# Reading a nanobody interface on a DUF1918 domain, one mutant at a time

The target is a DUF1918 domain-containing protein from Frankia, a genus of soil bacteria known for fixing nitrogen in partnership with plants. The sequence used here may be only one domain of the full protein.

Target sequence: MRAHPGDTLVVHRHTTRQPDRLGEIFEVRSVAGDPPFAVRWSGTGHVSFVYPGPDAEIRHRDEEACGGAG

The binder is a nanobody, a single antibody domain that meets its target mainly through three loops, CDR1, CDR2 and CDR3. Its residues are numbered sequentially along the chain, not by an antibody scheme.

Starting binder sequence: QVQLVESGGGLVQAGGSLRLSCAASGNLSDYYLMGWYRQTPGSQRELVATIIMYKYGGAGNTNYVDSVKGRFTISGDNAKNTVYLQMSSLKPEDTAVYYCNLEMPAPYGPYILEYWGQGTQVTVSS

Predicted starting complex, target first:
Amino acid sequence: MRAHPGDTLVVHRHTTRQPDRLGEIFEVRSVAGDPPFAVRWSGTGHVSFVYPGPDAEIRHRDEEACGGAG
Amino acid sequence: QVQLVESGGGLVQAGGSLRLSCAASGNLSDYYLMGWYRQTPGSQRELVATIIMYKYGGAGNTNYVDSVKGRFTISGDNAKNTVYLQMSSLKPEDTAVYYCNLEMPAPYGPYILEYWGQGTQVTVSS
């Protein structure tokens, strides 16, 4: 799983029936884009390094998270 | 094992400045995330600022909570594994215990190790 700064990390919480967790990837050390990723989590703004699991996906910057009106 | 040593807290009048330091020692990874969090009694620990530290590199990405942008600056001395928080234009609401934090990749698995300092009190009087 590869990412670049500006991508969104989406973590699916299927086993707990919780909504997806979203974070901005703002730093990737690997030139190839390999984890771990530096992530700023939406809502709290908490920052952490993340090794994404099989229940995570990368949404590239040009991808809309949700179209539509407020 | 990593140790964090904080310094630079104290009492200052509103509008004043302080500089916090946090020196990391021990078995550090090639790069790691350091930062400052703060806490008042009865509240959750709040992010203040973070910086990516490179063992053999220059300055990494920084991040700030909105309430301190333009007033606080985080910087690093990578040769000393030390981060600084320059706090300017201090307000009484900045009064808190400030904690140094470090995260790094574990050497033997795909997980993250986290370390905290003991905290240093910053008090801003009017």

The site on the target is mostly strand: F26 and E27, A38 and R40, and the run from G45 to V50. Loop residues R29, P36 and Y51 complete it. It offers greasy and aromatic surface (F26, V47, F49, Y51) next to charged groups, with E27 negative and R29 and R40 positive.

Every structure and every outcome below is computed; no protein was made or tested, so binding effects are predictions only. Each mutant is compared with the parent sequence, meaning the best design reached so far.

## CDR1 opposite R29 and F49

What happens when CDR1 takes the substitution Y31I and CDR3 takes E103D? Predicted affinity stays about the same, and the parent sequence is kept. Binder Y31 lies against target R29 and F49, and I31 covers the same two residues. E103 rests on S48 and hydrogen-bonds to the backbone of F49, whereas D103 makes only light contact there, perhaps because its side chain is shorter. New contacts elsewhere, including a salt bridge from binder D30 to R29, may offset that loss.

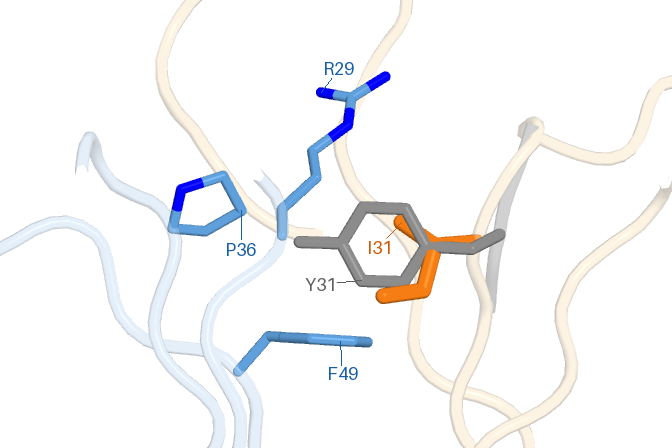
The Y31I substitution, with the old side chain in gray, the new one in orange and target residues R29, P36 and F49 in blue. Only one of the repeated predictions is pictured each time, with dashes for its possible hydrogen bonds; the text follows the consensus of the predictions, so the two can differ.

Suppose position 31 becomes acidic instead, with Y31D, and Y111M is added in CDR3. How does this mutant compare? It ranks lower in the predictions, so the parent sequence stands. Y31 supplies a broad aromatic face to R29 and F49, while Y111 only grazes Y51. The mutant's modelled pose is too uncertain to read new contacts from. One plausible reason is that a small, charged D is a poor partner for the F49 ring, but the two substitutions are not separated.

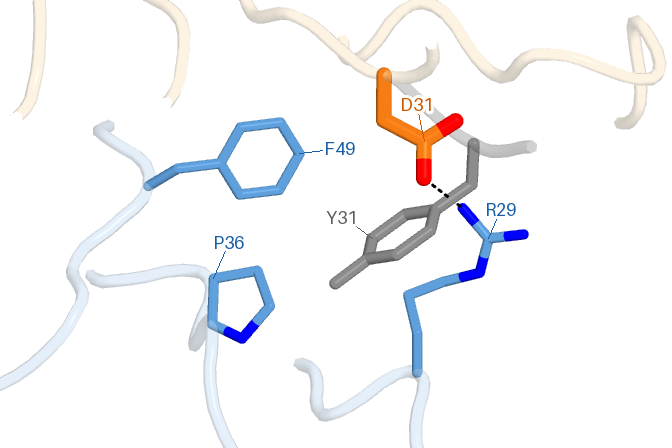
The Y31D substitution, shown with target residues R29, P36 and F49.

M34 is in CDR1 but has no steady contact with the target. What does M34V do? The mutant ranks higher, with a plain gain in predicted affinity, and V34 is carried forward. V34 does not touch the target steadily either, so the contacts do not explain the gain. An indirect effect within the binder is possible, but nothing here shows one.

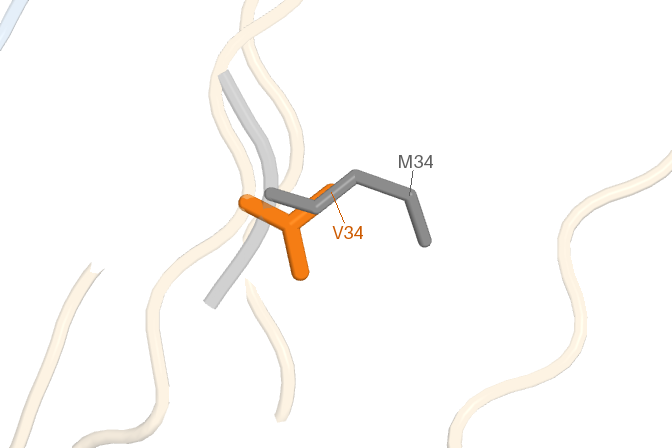
The M34V substitution, where no target residue is close enough to be drawn.

With V34 in place, what follows from changing three residues at once: Y31F and L33F in CDR1, and P105V in CDR3? Predicted affinity decreases by a large margin, and the parent sequence is unchanged. In the parent, Y31 covers R29 and F49, L33 sits against V47, S48 and F49, and P105 also leans on F49. No reliable pose emerges for the mutant, so its own contacts cannot be described. All three substitutions alter side chains around F49, and the extra bulk of F33 may be hard to fit, but the trio cannot be untangled.

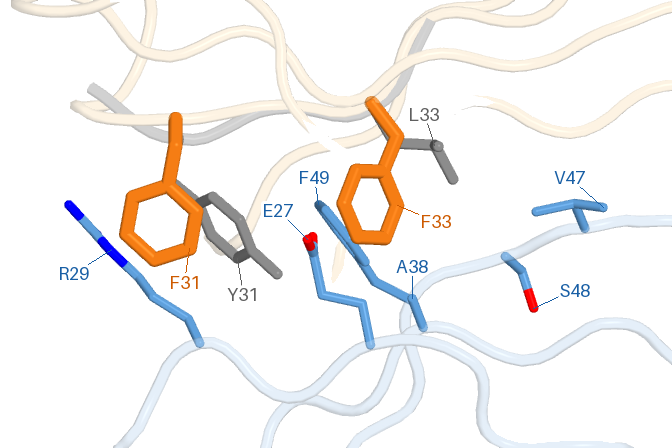
The L33F and Y31F substitutions laid onto the earlier design's pose, with target residues E27, R29, A38, V47, S48 and F49.

## CDR3 near Y51, and the CDR1 tip

P110 is a CDR3 residue at the Y51 end of the site. Does P110M alter the ranking? Predicted affinity is essentially unchanged, and P110 stays. Both side chains rest against Y51, and binder I52 additionally reaches F26. The likely reading is that either nonpolar side chain can cover the Y51 ring.

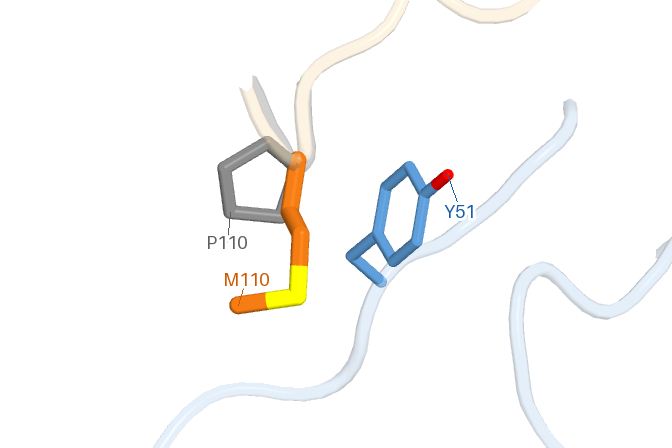
The P110M substitution beside target residue Y51.

Now take two CDR1 neighbors together, D30V and Y32P. What is the result? The mutant ranks far lower, and neither substitution is kept. Parent D30 forms a salt bridge with R29, while Y32 makes only slight contact with F49. The mutant has no dependable modelled pose. V30 cannot provide the negative charge that D30 offers R29, which is a likely part of the loss, although P32 may also disturb the loop.

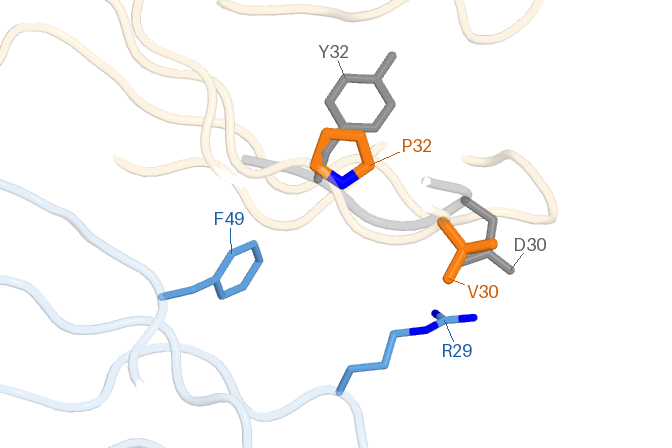
The D30V and Y32P substitutions, with target residues R29 and F49.

What if Y31I returns, this time with Y32H beside it and I112V in CDR3? Predicted affinity decreases, and the parent sequence remains as it was. I31 still covers R29 and F49, and H32, like Y32, only skims F49. The visible loss is at position 112: I112 touches P36, F49 and Y51, while V112 keeps only the last two. The smaller V plausibly covers less surface, but the contacts cannot apportion the drop among three substitutions.

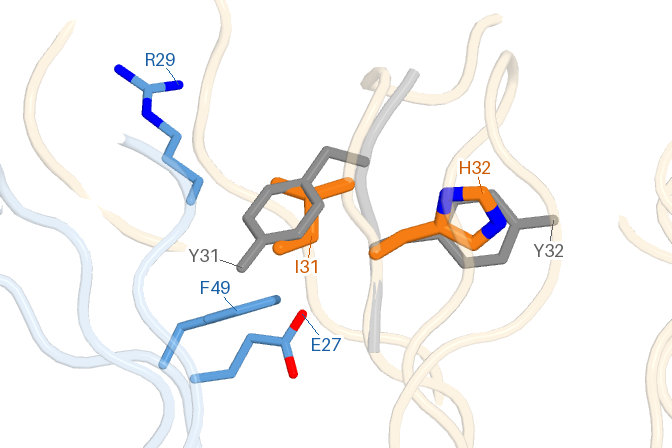
The Y31I and Y32H substitutions, with target residues E27, R29 and F49.

Consider Y32L in CDR1 with E103Q in CDR3. Where does this mutant rank? It ranks higher, and L32 and Q103 both join the parent sequence. L32 has the same slight contact with F49 that Y32 had. At 103, the E side chain hydrogen-bonds to the backbone of F49, whereas Q bonds to the backbone of both V47 and F49 and still rests on S48. A neutral amide may suit this stretch of backbone better than a negative charge. Binder R45 also gains a hydrogen bond, through its own backbone, to H46. The gain belongs to the pair, since neither substitution is tested alone.

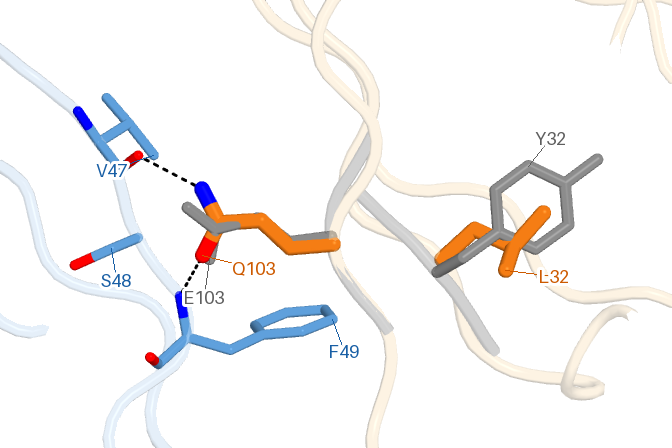
The E103Q and Y32L substitutions, with target residues V47, S48 and F49.

## From the V47 strand to E27 and R29

Can a change in CDR2 trade against one in CDR1? The mutant carries L33G and Y54R, and its predicted affinity is about level with the parent sequence, which is retained. L33 covers V47, S48 and F49; G33, with no side chain to speak of, leaves only a trace of contact with F49. Y54 hydrogen-bonds to E27, while R54 forms a salt bridge with E27 and bonds to the backbone of V28 and R29. Opposite charge at E27 may therefore compensate for lost greasy contact at 33, though only the sum is known.

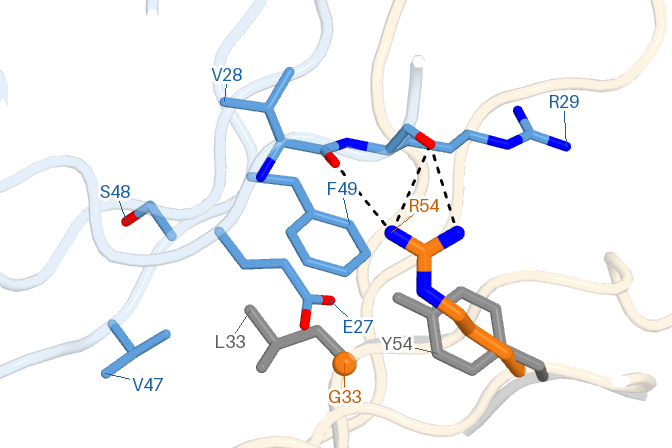
The Y54R and L33G substitutions, with target residues E27, V28, R29, V47, S48 and F49.

What does an E at position 31 do, when Y31E is combined with P110G and I112P in CDR3? Predicted affinity falls sharply, and the parent sequence holds. There, Y31 hydrogen-bonds to E27 and lies on R29 and F49, P110 rests on Y51, and I112 touches F49 and Y51. The mutant's pose is not trustworthy enough to list replacements. Placing E31 near the like-charged E27 is a plausible cost, but the two CDR3 substitutions may matter just as much.

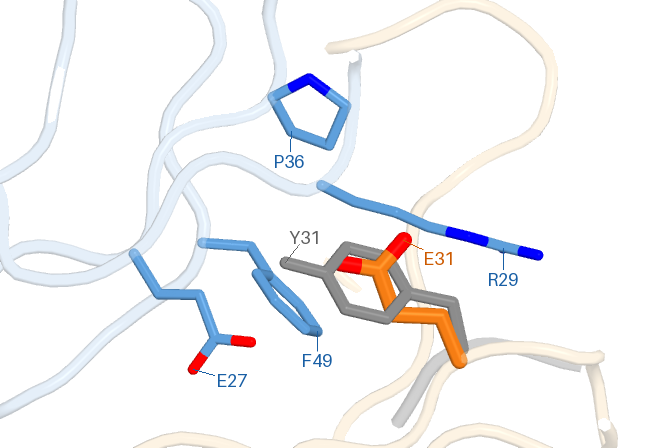
The Y31E substitution, with target residues E27, R29, P36 and F49.

P105 is the CDR3 residue that leans on F49. How much changes with P105A alone? Predicted affinity holds steady, and P105 is retained. The smaller A105 touches Y51 instead of F49. Exchanging one modest nonpolar contact for another would fit the flat result.

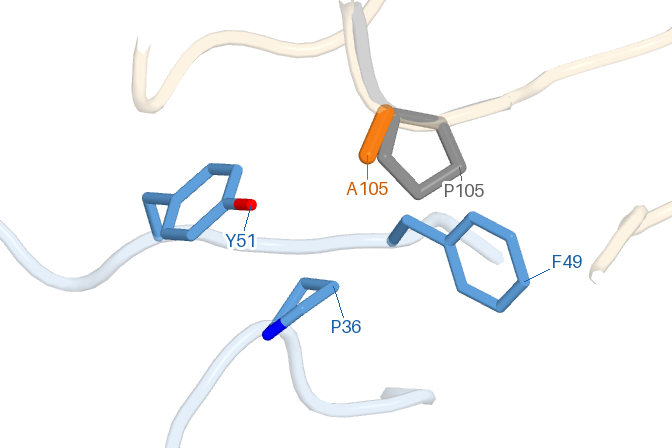
The P105A substitution, with target residues P36, F49 and Y51.

Next comes a triple mutant: L32I in CDR1, T50Y in CDR2 and P110H in CDR3. Does it rise or fall? It ranks higher, and I32, Y50 and H110 all enter the parent sequence. The largest change in contact is at position 50. T50 touches only V47, whereas Y50 covers F26 and V47 and hydrogen-bonds to R40. Y has both an aromatic ring and a polar hydroxyl, which suits this mixed patch. I32 still only grazes F49, and H110 keeps the contact with Y51. Binder N63 loses its hydrogen bond to R40, so the new contacts are not pure gain, and the improvement is shared among three substitutions.

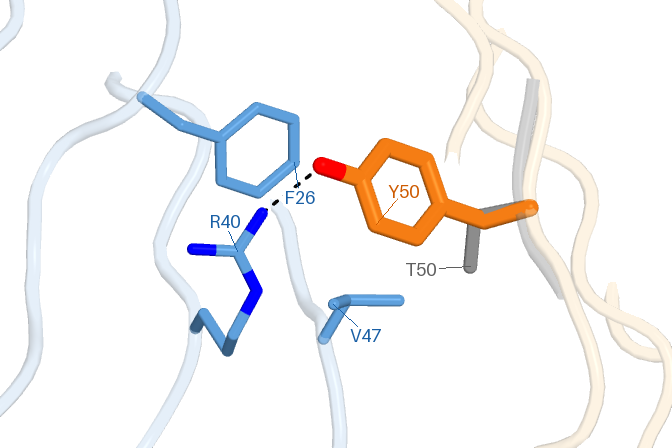
The T50Y substitution, with target residues F26, R40 and V47.

## Back along CDR3, CDR1 and CDR2

I112 fills the space between F49 and Y51. Is M, another nonpolar residue, an adequate replacement in I112M? Predicted affinity decreases, and I112 is kept. M112 touches the same two target residues, so the contact pattern does not explain the drop. The greater flexibility of M may carry a cost, but that is only an inference.

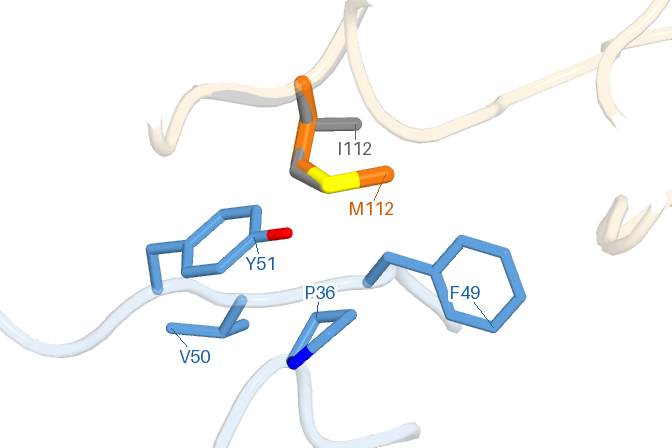
The I112M substitution, with target residues P36, F49, V50 and Y51.

How does the current parent sequence respond to Y31I together with I32L? The mutant ranks lower, so Y31 and I32 both stay. I31 keeps its place against R29 and F49 but cannot make the hydrogen bond that Y31 makes to E27. Losing that polar contact is a reasonable explanation. It also fits the earlier level result for Y31I with E103D, because Y31 had no such bond in that parent. Position 32 still has only slight contact with F49, though I32L cannot be ruled out as a contributor.

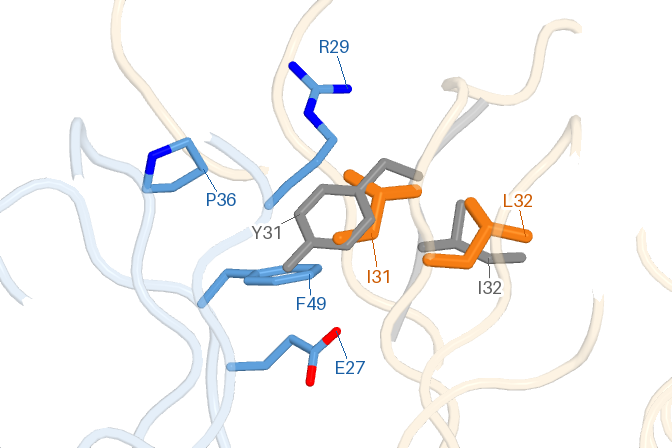
The Y31I and I32L substitutions, with target residues E27, R29, P36 and F49.

Y111 sits in CDR3 at the margin of Y51. What does trimming it with Y111S do? Almost nothing: predicted affinity is about the same, and Y111 remains. Both side chains make only slight contact with Y51, so there is little for the substitution to disturb.

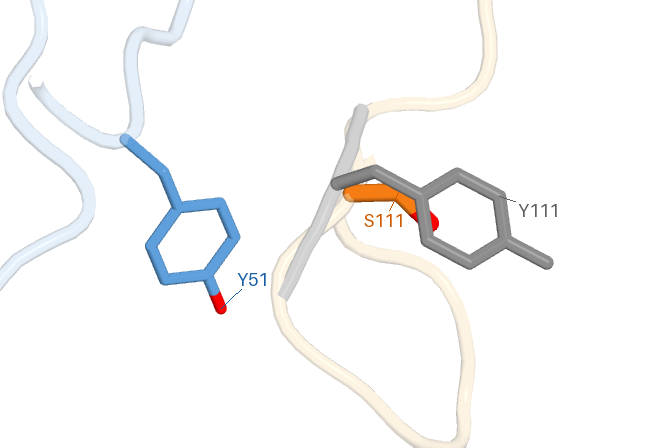
The Y111S substitution beside target residue Y51.

Would a greasy side chain at the same position behave differently, as in Y111I? This mutant also ranks level with the parent sequence, which keeps Y111. I111 grazes Y51 much as Y111 does. Polar or nonpolar, the side chain here seems to lie too far to the side to count for much.

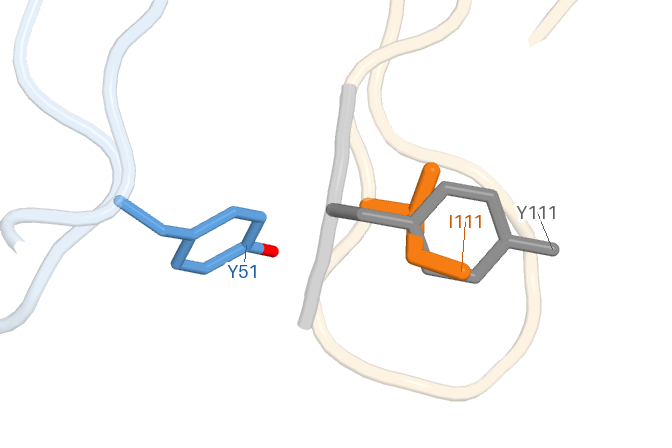
The Y111I substitution beside target residue Y51.

Finally, what happens when two CDR2 tyrosines are replaced together, by Y50Q and Y54F? Predicted affinity drops by a large margin, and both tyrosines are retained. Q50 still touches V47 and hydrogen-bonds to its backbone, but it loses F26 and the bond to R40. F54 rests on R29 and no longer bonds to E27, as expected without the hydroxyl. Binder Y31 loses its bond to E27 as well. The loss of polar contacts to R40 and E27 probably matters, but the share due to each substitution is unknown.

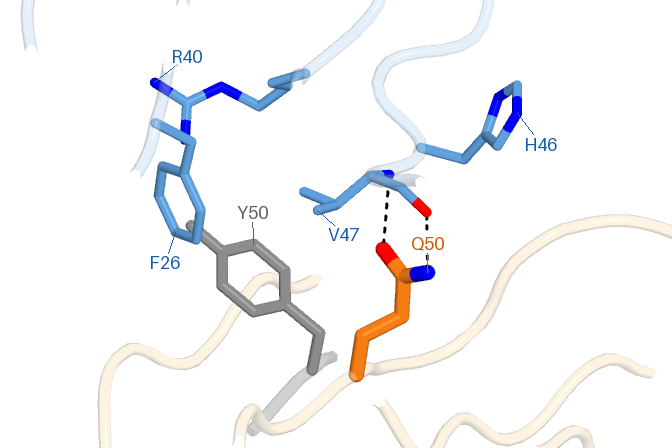
The Y50Q substitution, with target residues F26, R40, H46 and V47.

## The assembled interface

The best design carries I32, V34, Y50, Q103 and H110. It is predicted to rank far higher than the starting binder, and its modelled interface is confident.

Best binder sequence: QVQLVESGGGLVQAGGSLRLSCAASGNLSDYILVGWYRQTPGSQRELVAYIIMYKYGGAGNTNYVDSVKGRFTISGDNAKNTVYLQMSSLKPEDTAVYYCNLQMPAPYGHYILEYWGQGTQVTVSS

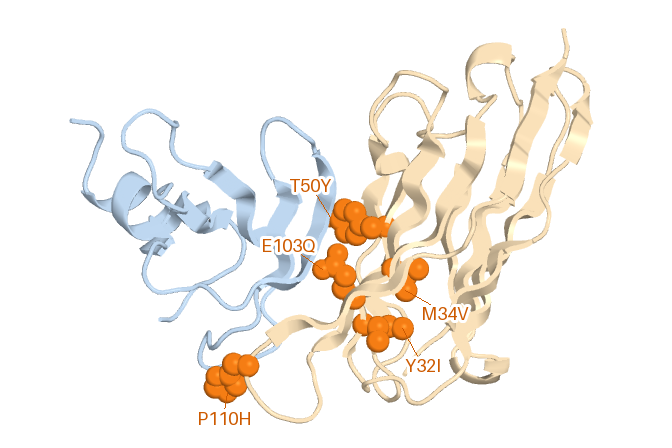
The whole final complex, with the target in pale blue, the binder in pale orange and the side chains that differ from the start as orange spheres.

## What this target wants from a binder

The predictions favor a nonpolar and aromatic core over V47, F49 and Y51, edged by polar groups that answer E27, R29 and R40.

In CDR1, position 31 favors Y, which can cover R29 and F49 and also bond to E27. I keeps the cover but not the bond, and both mutants with an acid there do poorly, though always alongside other substitutions. D30 is worth keeping for its charge opposite R29, and L33 for its cover of V47 and F49, but neither is tested alone. V34 helps by itself, for reasons the contacts do not reveal.

In CDR2, the predictions favor Y50, whose ring meets F26 and V47 while its hydroxyl end suits R40. Position 54 wants a side chain that can pair with E27: Y does so, and R may.

In CDR3, Q103 suits the backbone of V47 and F49, with its benefit shared with Y32L. I112 is the choice between F49 and Y51, since M alone ranks lower. Positions 105, 110 and 111 are more forgiving: A105, M110, S111 and I111 each leave the ranking about level. These are sensible places to vary for other reasons.

What to avoid, on these predictions, is an acid at 31, the loss of polar partners for E27 and R40, and several simultaneous changes around F49. The last is a caution rather than a rule, because the mutants that fall furthest all combine substitutions, and their separate effects remain unknown.